A nanobody against the strands and loops of an LSM domain-containing protein

The surface covered by the binder was a patch of β-strands and adjoining loops on an LSM domain-containing protein from Mammaliicoccus sciuri. The binder was a nanobody of 123 residues, numbered here sequentially along its chain rather than by an antibody scheme. All structures and outcomes below were computed with a structural model, and although plausible, none was verified by experiment.

Target sequence: MANQKQQPQKKKKTAQPPNAFYHFLKQTLKVKFMDGTIVTGKLISYTLYEIVLEVKSKNSEEVSRMIIMKQSIKWAREIINPESNTEEE

Starting nanobody sequence: QVQLQESGGGLVQAGGSLRLSCAASGRTSSINSMGWFRQAPGKEREFVTAIHWKFDITNYADSVKGRFTISRDNAKNTAYLQMNSLKPEDTAVYYCAGISGIRFRPESKYAYWGQGTQVTVSS

Co-folded model of the target and the binder:
Amino acid sequence: MANQKQQPQKKKKTAQPPNAFYHFLKQTLKVKFMDGTIVTGKLISYTLYEIVLEVKSKNSEEVSRMIIMKQSIKWAREIINPESNTEEE
Amino acid sequence: QVQLQESGGGLVQAGGSLRLSCAASGRTSSINSMGWFRQAPGKEREFVTAIHWKFDITNYADSVKGRFTISRDNAKNTAYLQMNSLKPEDTAVYYCAGISGIRFRPESKYAYWGQGTQVTVSS
Repeated sequence: MANQKQQPQKKKKTAQPPNAFYHFLKQTLKVKFMDGTIVTGKLISYTLYEIVLEVKSKNSEEVSRMIIMKQSIKWAREIINPESNTEEE
Repeated sequence: QVQLQESGGGLVQAGGSLRLSCAASGRTSSINSMGWFRQAPGKEREFVTAIHWKFDITNYADSVKGRFTISRDNAKNTAYLQMNSLKPEDTAVYYCAGISGIRFRPESKYAYWGQGTQVTVSS
């Protein structure tokens, strides 16, 4: 929910800070779920309660969008090289 | 109507490596993921790892993380379990299993099971 006003440029306005996922839009994330599952995909959007990852098939022609409840996430991190086989705890 | 056949088990010294295979045949569209479980003598069968057939979605039990790697060859309908740095505690019958979904840990979610392959790790 954005808190925006009609604005003259002179005044500082208070806006809601973006949630932590704002900084990772369009980046590939490794997301670990509370049940131990790890999903790798591109962050394409988020809401107050959810994120949407774009997961790609190994053959790169199939793409699916996965809606993930933030409450099911243990951690998430950015991956610079999406084809890296790095494992995290 | 999915048949799963494990192979690659055997005897190995502690610190060694083995690679297990699980070939799926029949109506393989009935599953979208493959998992591995193991059962040591006198113990309950426990989850080891699982992988989605299409997407980069995995789960590893804490006891094998960093030592075991699951992978797949979709053209062959085969999943692989690379087991490195093996310990005597890894001795068990290893079962592959097929699931439709991504709730990988509960054994009860798996509809199809192989017959198992013995892995024995000697000290």

In the starting complex, the binder's CDR2 loop ran alongside the target strand from Thr37 to Thr40, pairing with it through backbone hydrogen bonds. One end of CDR2 reached the target's loop at Asp35, and the other lay against the stretch from Val55 to Ser64. Each candidate carried one mutation in the binder and was compared with the parent sequence, meaning the best design up to that point.

The first candidate changed aspartate 56 to glycine in CDR2. The aspartate had paired its backbone with that of the target's Thr40, while its side chain hydrogen-bonded to and rested against the same residue. Predicted affinity turned out far lower, and the model could not place the variant reliably. Glycine probably both removed the side-chain bond and loosened the paired backbone.

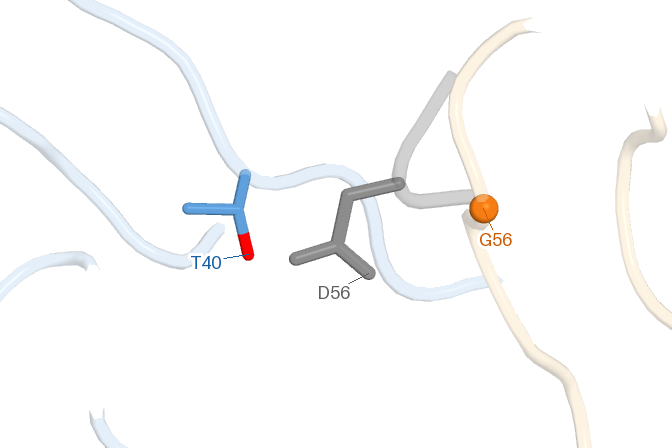
Aspartate 56 to glycine near the target's Thr40, overlaid on the parent pose, with the old side chain in gray, the new residue in orange and target residues in blue. The close-ups each come from a single predicted structure, whose polar contacts are dashed; the discussion ignores those that don't recur across predictions.

The next mutation was asparagine 59 to serine, also in CDR2. The asparagine had hydrogen-bonded to the target's Thr37 and to the backbone of Asp35, and had lain against Gly36 and Thr37. The change decreased the binder's predicted affinity and left its position uncertain. Serine is also polar, but was probably too short to bridge the same partners.

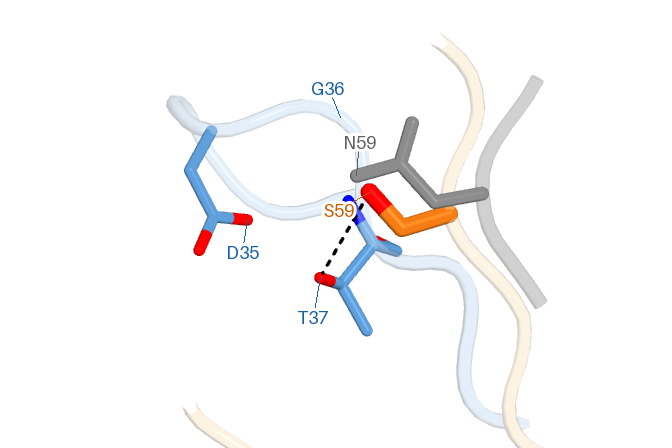
Asparagine 59 to serine, with the target's Asp35, Gly36 and Thr37.

Another candidate changed asparagine 59 to glycine, replacing the amide that had linked the target's Asp35 and Thr37. According to the model, binding moved sharply downward from that of the parent sequence. No dependable arrangement emerged, as might be expected once the side chain and its hydrogen-bonding groups were gone altogether.

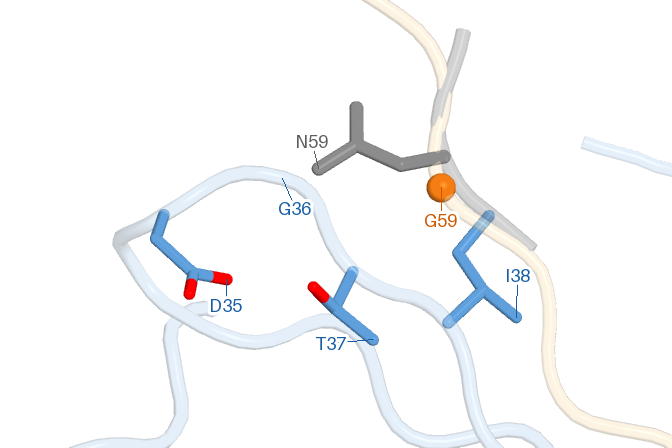
Asparagine 59 to glycine, beside target residues Asp35 to Ile38.

Asparagine 59 to lysine put a long, positive side chain where the amide had met the target's Asp35, Gly36 and Thr37. In this variant the modelled interaction was greatly weakened, with no trustworthy placement. Lysine might seem a natural partner for Asp35, but the original bond had been to that residue's backbone, and the site probably required a particular geometry more than a charge.

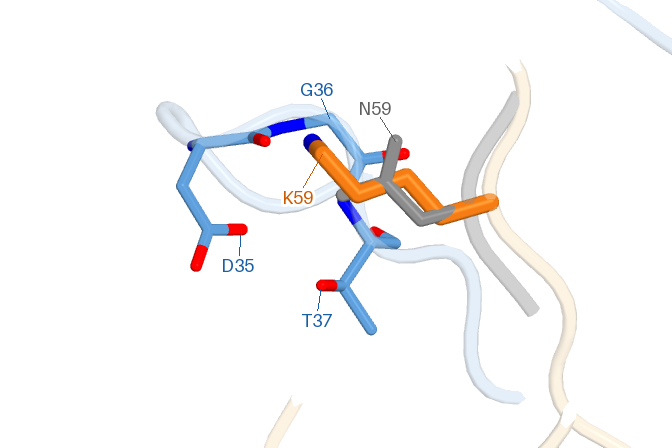
Asparagine 59 to lysine, overlaid on the parent pose near the target's Asp35, Gly36 and Thr37.

In CDR3, the mutation of arginine 105 to lysine altered a residue that had only grazed the target's Asp35 and Gly36. It was predicted to weaken binding severely, and the complex became ill defined. Such light contact did not explain so large a loss, although arginine's broad guanidinium group can donate hydrogen bonds in ways that lysine's amine cannot.

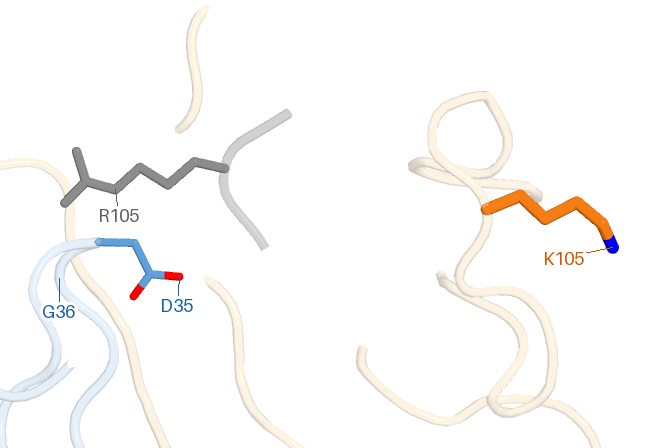
Arginine 105 to lysine, overlaid on the parent pose beside the target's Asp35 and Gly36.

Isoleucine 57 to tryptophan enlarged a CDR2 side chain that had made a hydrophobic contact with the target's Val39. Computed binding deteriorated greatly, and the model found no convincing way to seat the binder. The indole ring was probably too bulky for a position between two residues whose backbones paired with the target.

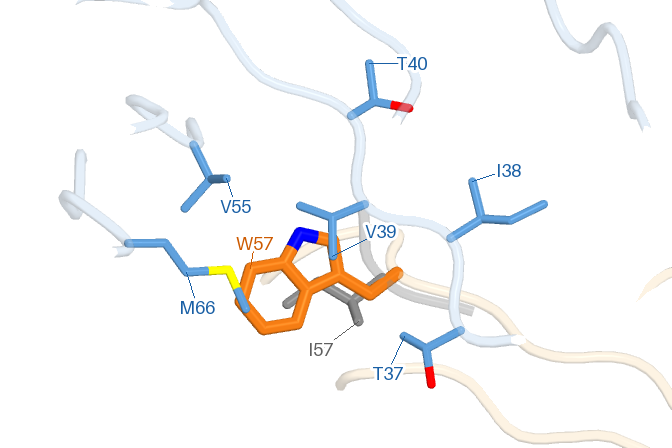
Isoleucine 57 to tryptophan, overlaid on the parent pose among target residues including Val39, Val55 and Met66.

The following candidate changed lysine 54 to phenylalanine. This CDR2 lysine had rested against the target's Glu62 and formed a salt bridge with it. Predicted affinity turned out lower, and the binder's orientation was uncertain. An uncharged ring could not keep the salt bridge and was probably a poor neighbour for the acidic loop residue.

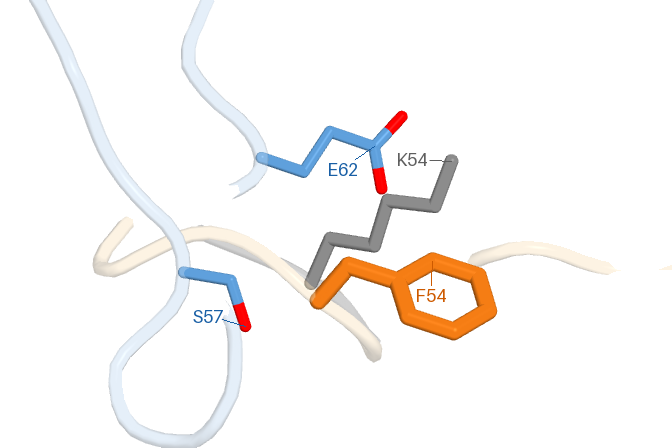
Lysine 54 to phenylalanine, with the target's Ser57 and Glu62.

Threonine 58 to serine removed a methyl group from a CDR2 residue that had engaged the target only through backbone pairing with Ile38. The change increased the binder's predicted affinity, and this candidate became the parent sequence. Serine kept the same backbone bond and added nothing new, so the contacts did not account for the gain.

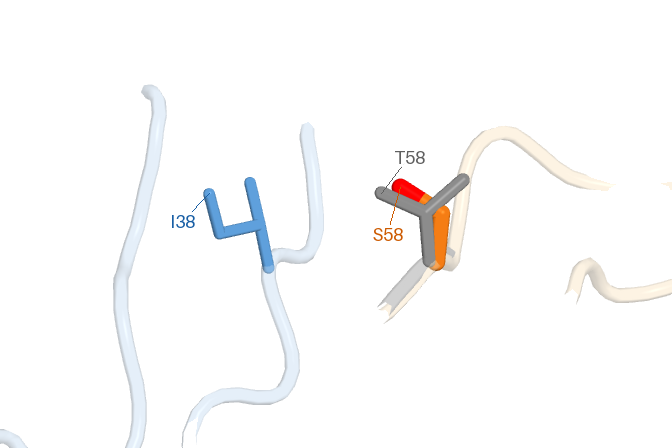
Threonine 58 to serine, beside the target's Ile38.

With Ser58 carried forward, asparagine 59 to histidine placed a ring where the amide had bonded to the target's Thr37 and the Asp35 backbone. In the model, binding moved steeply downward, and no reliable complex was obtained. Histidine can both donate and accept hydrogen bonds, as asparagine does, but its larger ring probably could not present them in the same places.

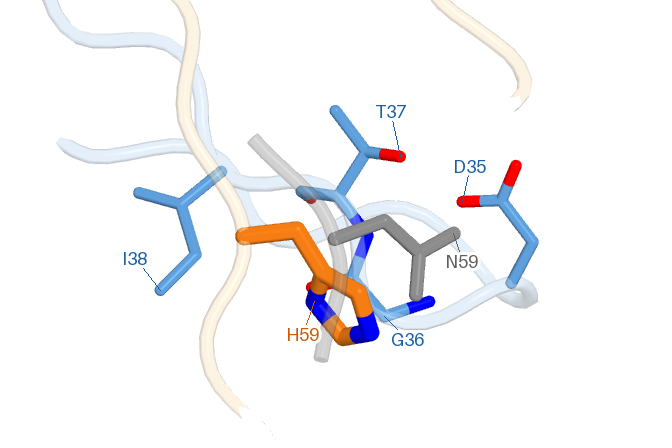
Asparagine 59 to histidine, beside target residues Asp35 to Ile38.

Arginine 105 to lysine was then tested in the Ser58 parent sequence, where the arginine still only brushed the target's Asp35 and Gly36. The modelled interaction was again greatly weakened, and the binder's position was unresolved. The repetition suggested that positive charge alone was insufficient here, though the contacts still gave no clear reason.

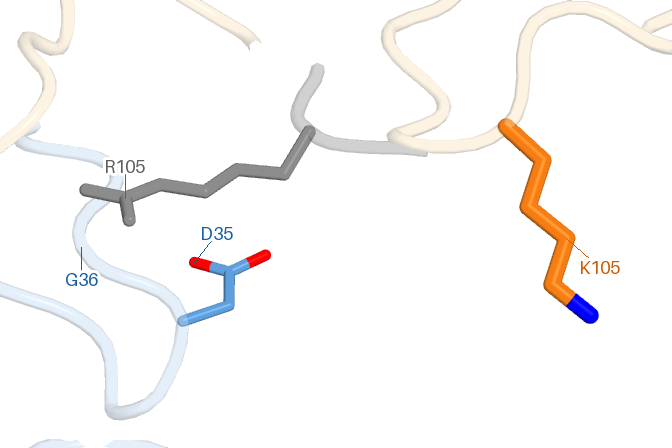
Arginine 105 to lysine in the Ser58 design, overlaid on the parent pose near the target's Asp35 and Gly36.

The neighbouring CDR3 position was changed from phenylalanine 104 to tryptophan. The phenylalanine had made only glancing contact with the target's Thr37. The mutation weakened predicted binding drastically and gave no credible placement. The small original contact explained little, but the larger ring may have crowded the interface or disturbed the shape of CDR3.

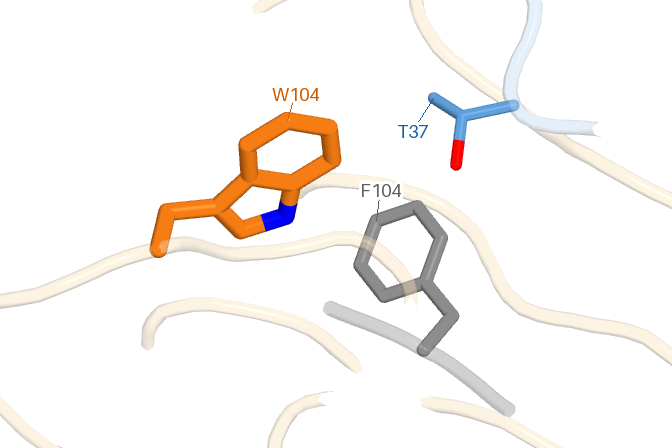
Phenylalanine 104 to tryptophan, overlaid on the parent pose beside the target's Thr37.

Lysine 54 to arginine exchanged one basic residue for another at the salt bridge with the target's Glu62. Computed binding deteriorated. The arginine nevertheless kept both the salt bridge and the packing with Glu62, and added a hydrogen bond involving backbone at the target's Ser57. These contacts did not explain the loss, and showed that an extra hydrogen bond need not mean a better design.

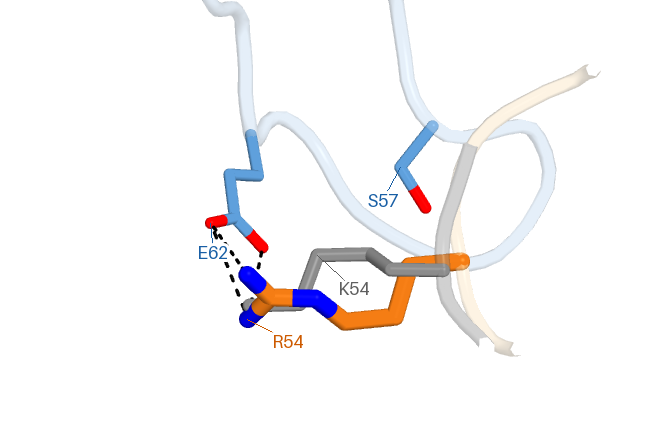
Lysine 54 to arginine, with the target's Ser57 and Glu62.

Serine 58 to methionine introduced a long, nonpolar side chain at the residue whose backbone paired with the target's Ile38. Predicted affinity turned out essentially unchanged, and the parent sequence kept its serine. The pairing persisted, and elsewhere the binder's Lys54 gained a backbone-to-backbone hydrogen bond with the target's Lys58. The methionine side chain itself found no partner, which suggested that the position had room for bulk but gained nothing from bulk alone.

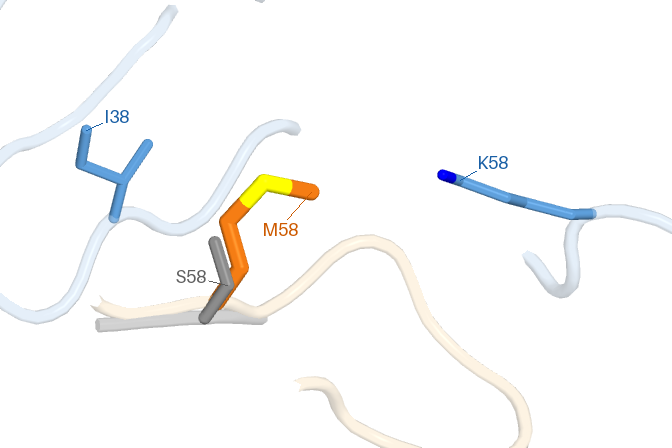
Serine 58 to methionine, with the target's Ile38 and Lys58.

Aspartate 56 to glutamate lengthened by one carbon the acidic side chain that had hydrogen-bonded to the target's Thr40. This decreased the binder's predicted affinity. Glutamate retained the backbone pairing and packing with Thr40 and reached the target's Lys58 to form a salt bridge, but it lost the side-chain bond to Thr40. Since glycine had also lacked that bond, the short hydrogen bond seemed more valuable than an ion pair with a flexible loop lysine.

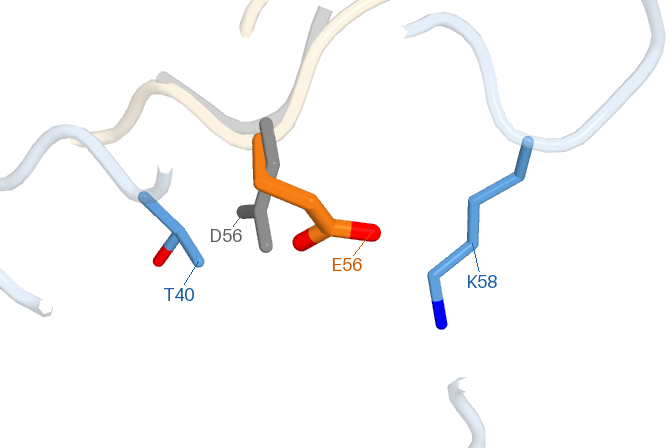
Aspartate 56 to glutamate, with the target's Thr40 and Lys58.

Phenylalanine 55 to alanine trimmed a CDR2 residue whose ring, in this parent sequence, had lain across the target's Val55, Lys56, Ser57, Glu62, Val63 and Ser64. Modelled binding moved far downward, and the binder had no well-defined position. A methyl group presumably left most of this broad patch uncovered.

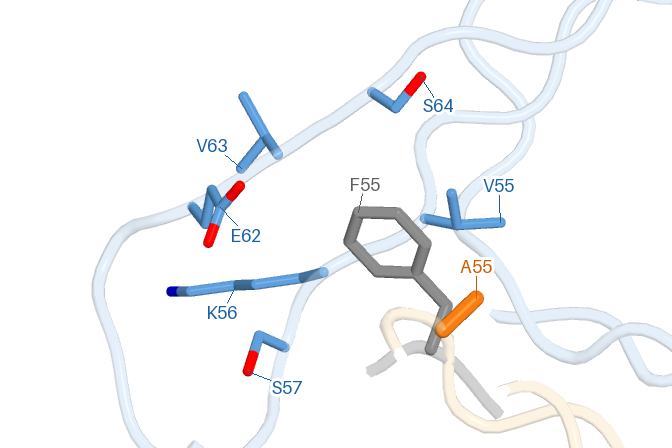
Phenylalanine 55 to alanine, overlaid on the parent pose against the target's Val55 to Ser57 and Glu62 to Ser64.

Phenylalanine 55 to methionine offered the same target patch, from Val55 to Ser57 and Glu62 to Ser64, a flexible hydrophobic chain in place of the ring. The predicted interaction was much weakened, and the model again failed to settle on a complex. Hydrophobicity alone appeared insufficient, and the flat, rigid shape of the ring probably mattered.

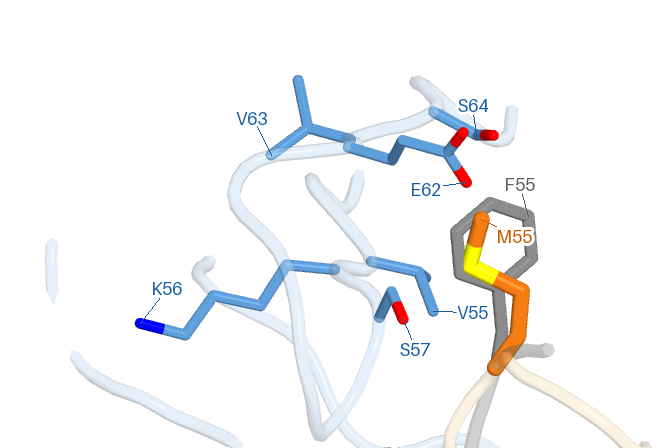
Phenylalanine 55 to methionine, with the target's Val55 to Ser57 and Glu62 to Ser64.

Serine 58 to tyrosine placed an aromatic ring on the residue that had met the target's Ile38 only through its backbone. The mutation strengthened predicted binding, and this candidate became the parent sequence. Tyrosine kept the backbone bond and also packed against Ile38, while the binder's Phe104 settled more closely onto the target's Thr37. The ring probably helped by covering a hydrophobic side chain that neither serine nor methionine had engaged.

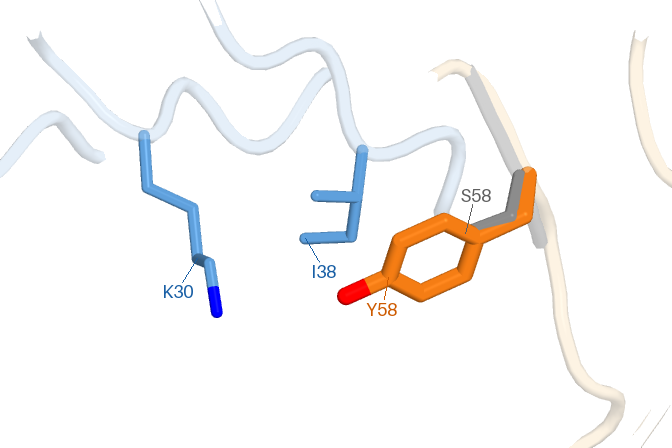
Serine 58 to tyrosine, with the target's Lys30 and Ile38.

Asparagine 59 to serine was revisited with Tyr58 in place, the asparagine still bonding to the target's Thr37 and the Asp35 backbone. Computed binding deteriorated. This time the complex could be examined: serine made neither hydrogen bond and merely skimmed Gly36 and Thr37, and the binder's Phe104 lost its packing on Thr37. This supported the inference that asparagine's reach and geometry held this end of the interface together.

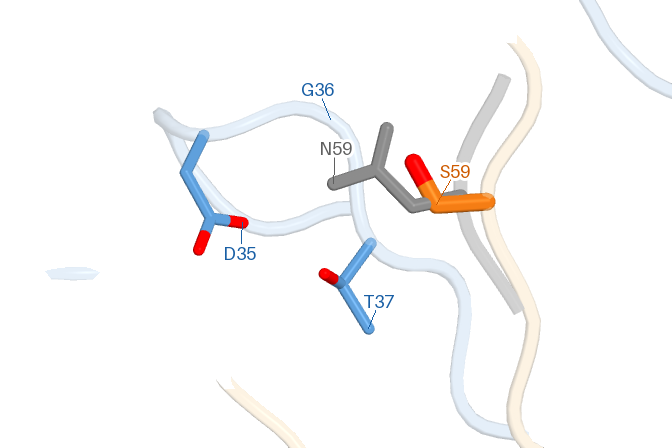
Asparagine 59 to serine in the Tyr58 design, with the target's Asp35, Gly36 and Thr37.

Phenylalanine 55 to glutamine substituted a polar amide for the ring that now covered the target's Val55, Lys56, Ser57 and Ser64. Predicted affinity turned out far lower, with no reliable placement of the binder. Although the patch included polar residues, glutamine, like alanine and methionine, probably lacked the broad face needed to cover it.

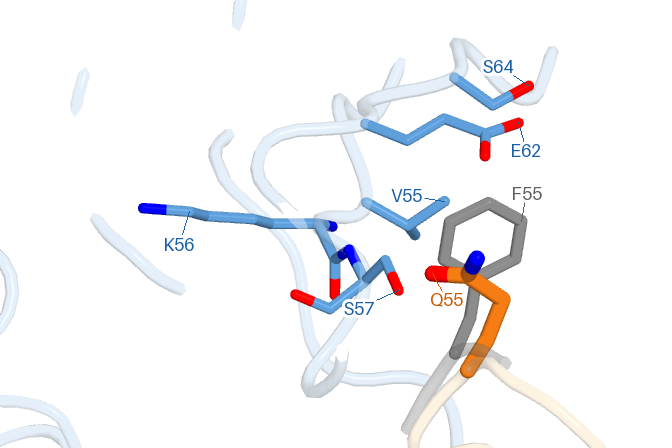
Phenylalanine 55 to glutamine, overlaid on the parent pose near the target's Val55, Lys56, Ser57, Glu62 and Ser64.

The best design overall was the Tyr58 candidate. It differed from the starting nanobody only by threonine 58 to tyrosine, reached by way of serine. Its predicted binding was far better than at the start, although the modelled interface was of only moderate confidence.

Final nanobody sequence: QVQLQESGGGLVQAGGSLRLSCAASGRTSSINSMGWFRQAPGKEREFVTAIHWKFDIYNYADSVKGRFTISRDNAKNTAYLQMNSLKPEDTAVYYCAGISGIRFRPESKYAYWGQGTQVTVSS

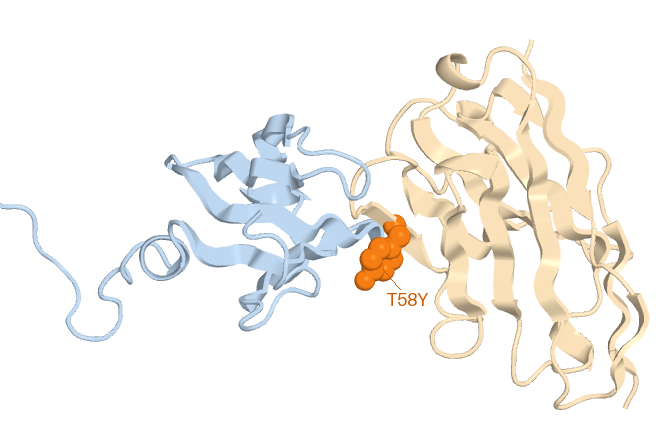
The whole final complex, with the target in pale blue, the binder in pale orange and the side chain that differs from the start, Tyr58, as orange spheres.

Taken together, the predictions favoured a binder whose CDR2 paired with the target's backbone at Ile38 and Thr40 and carried closely fitted side chains along that stretch. They favoured lysine at binder position 54 opposite the target's Glu62, and a phenylalanine ring at 55 over the patch around the target's Val55 and Ser64. Position 56 was best served by a short acidic side chain bonding to the target's Thr40, and 57 by a compact hydrophobic one against Val39. Position 58 was the only tolerant site among those tested, and did best with a tyrosine covering the target's Ile38. Position 59 called for asparagine, bridging the target's Thr37 and the Asp35 backbone. In CDR3, the predictions favoured keeping Phe104 and Arg105, which in the final complex rested on the target's Thr37 and hydrogen-bonded to the Asp35 backbone, respectively.

The predictions argued against larger side chains at binder positions 57 and 104, against losing the ring at 55, and against either shortening or enlarging the side chains at 56 and 59. Even exchanges that preserved charge, at 54, 56 and 105, were unfavourable, which suggested that side-chain length and shape mattered on this surface at least as much as charge.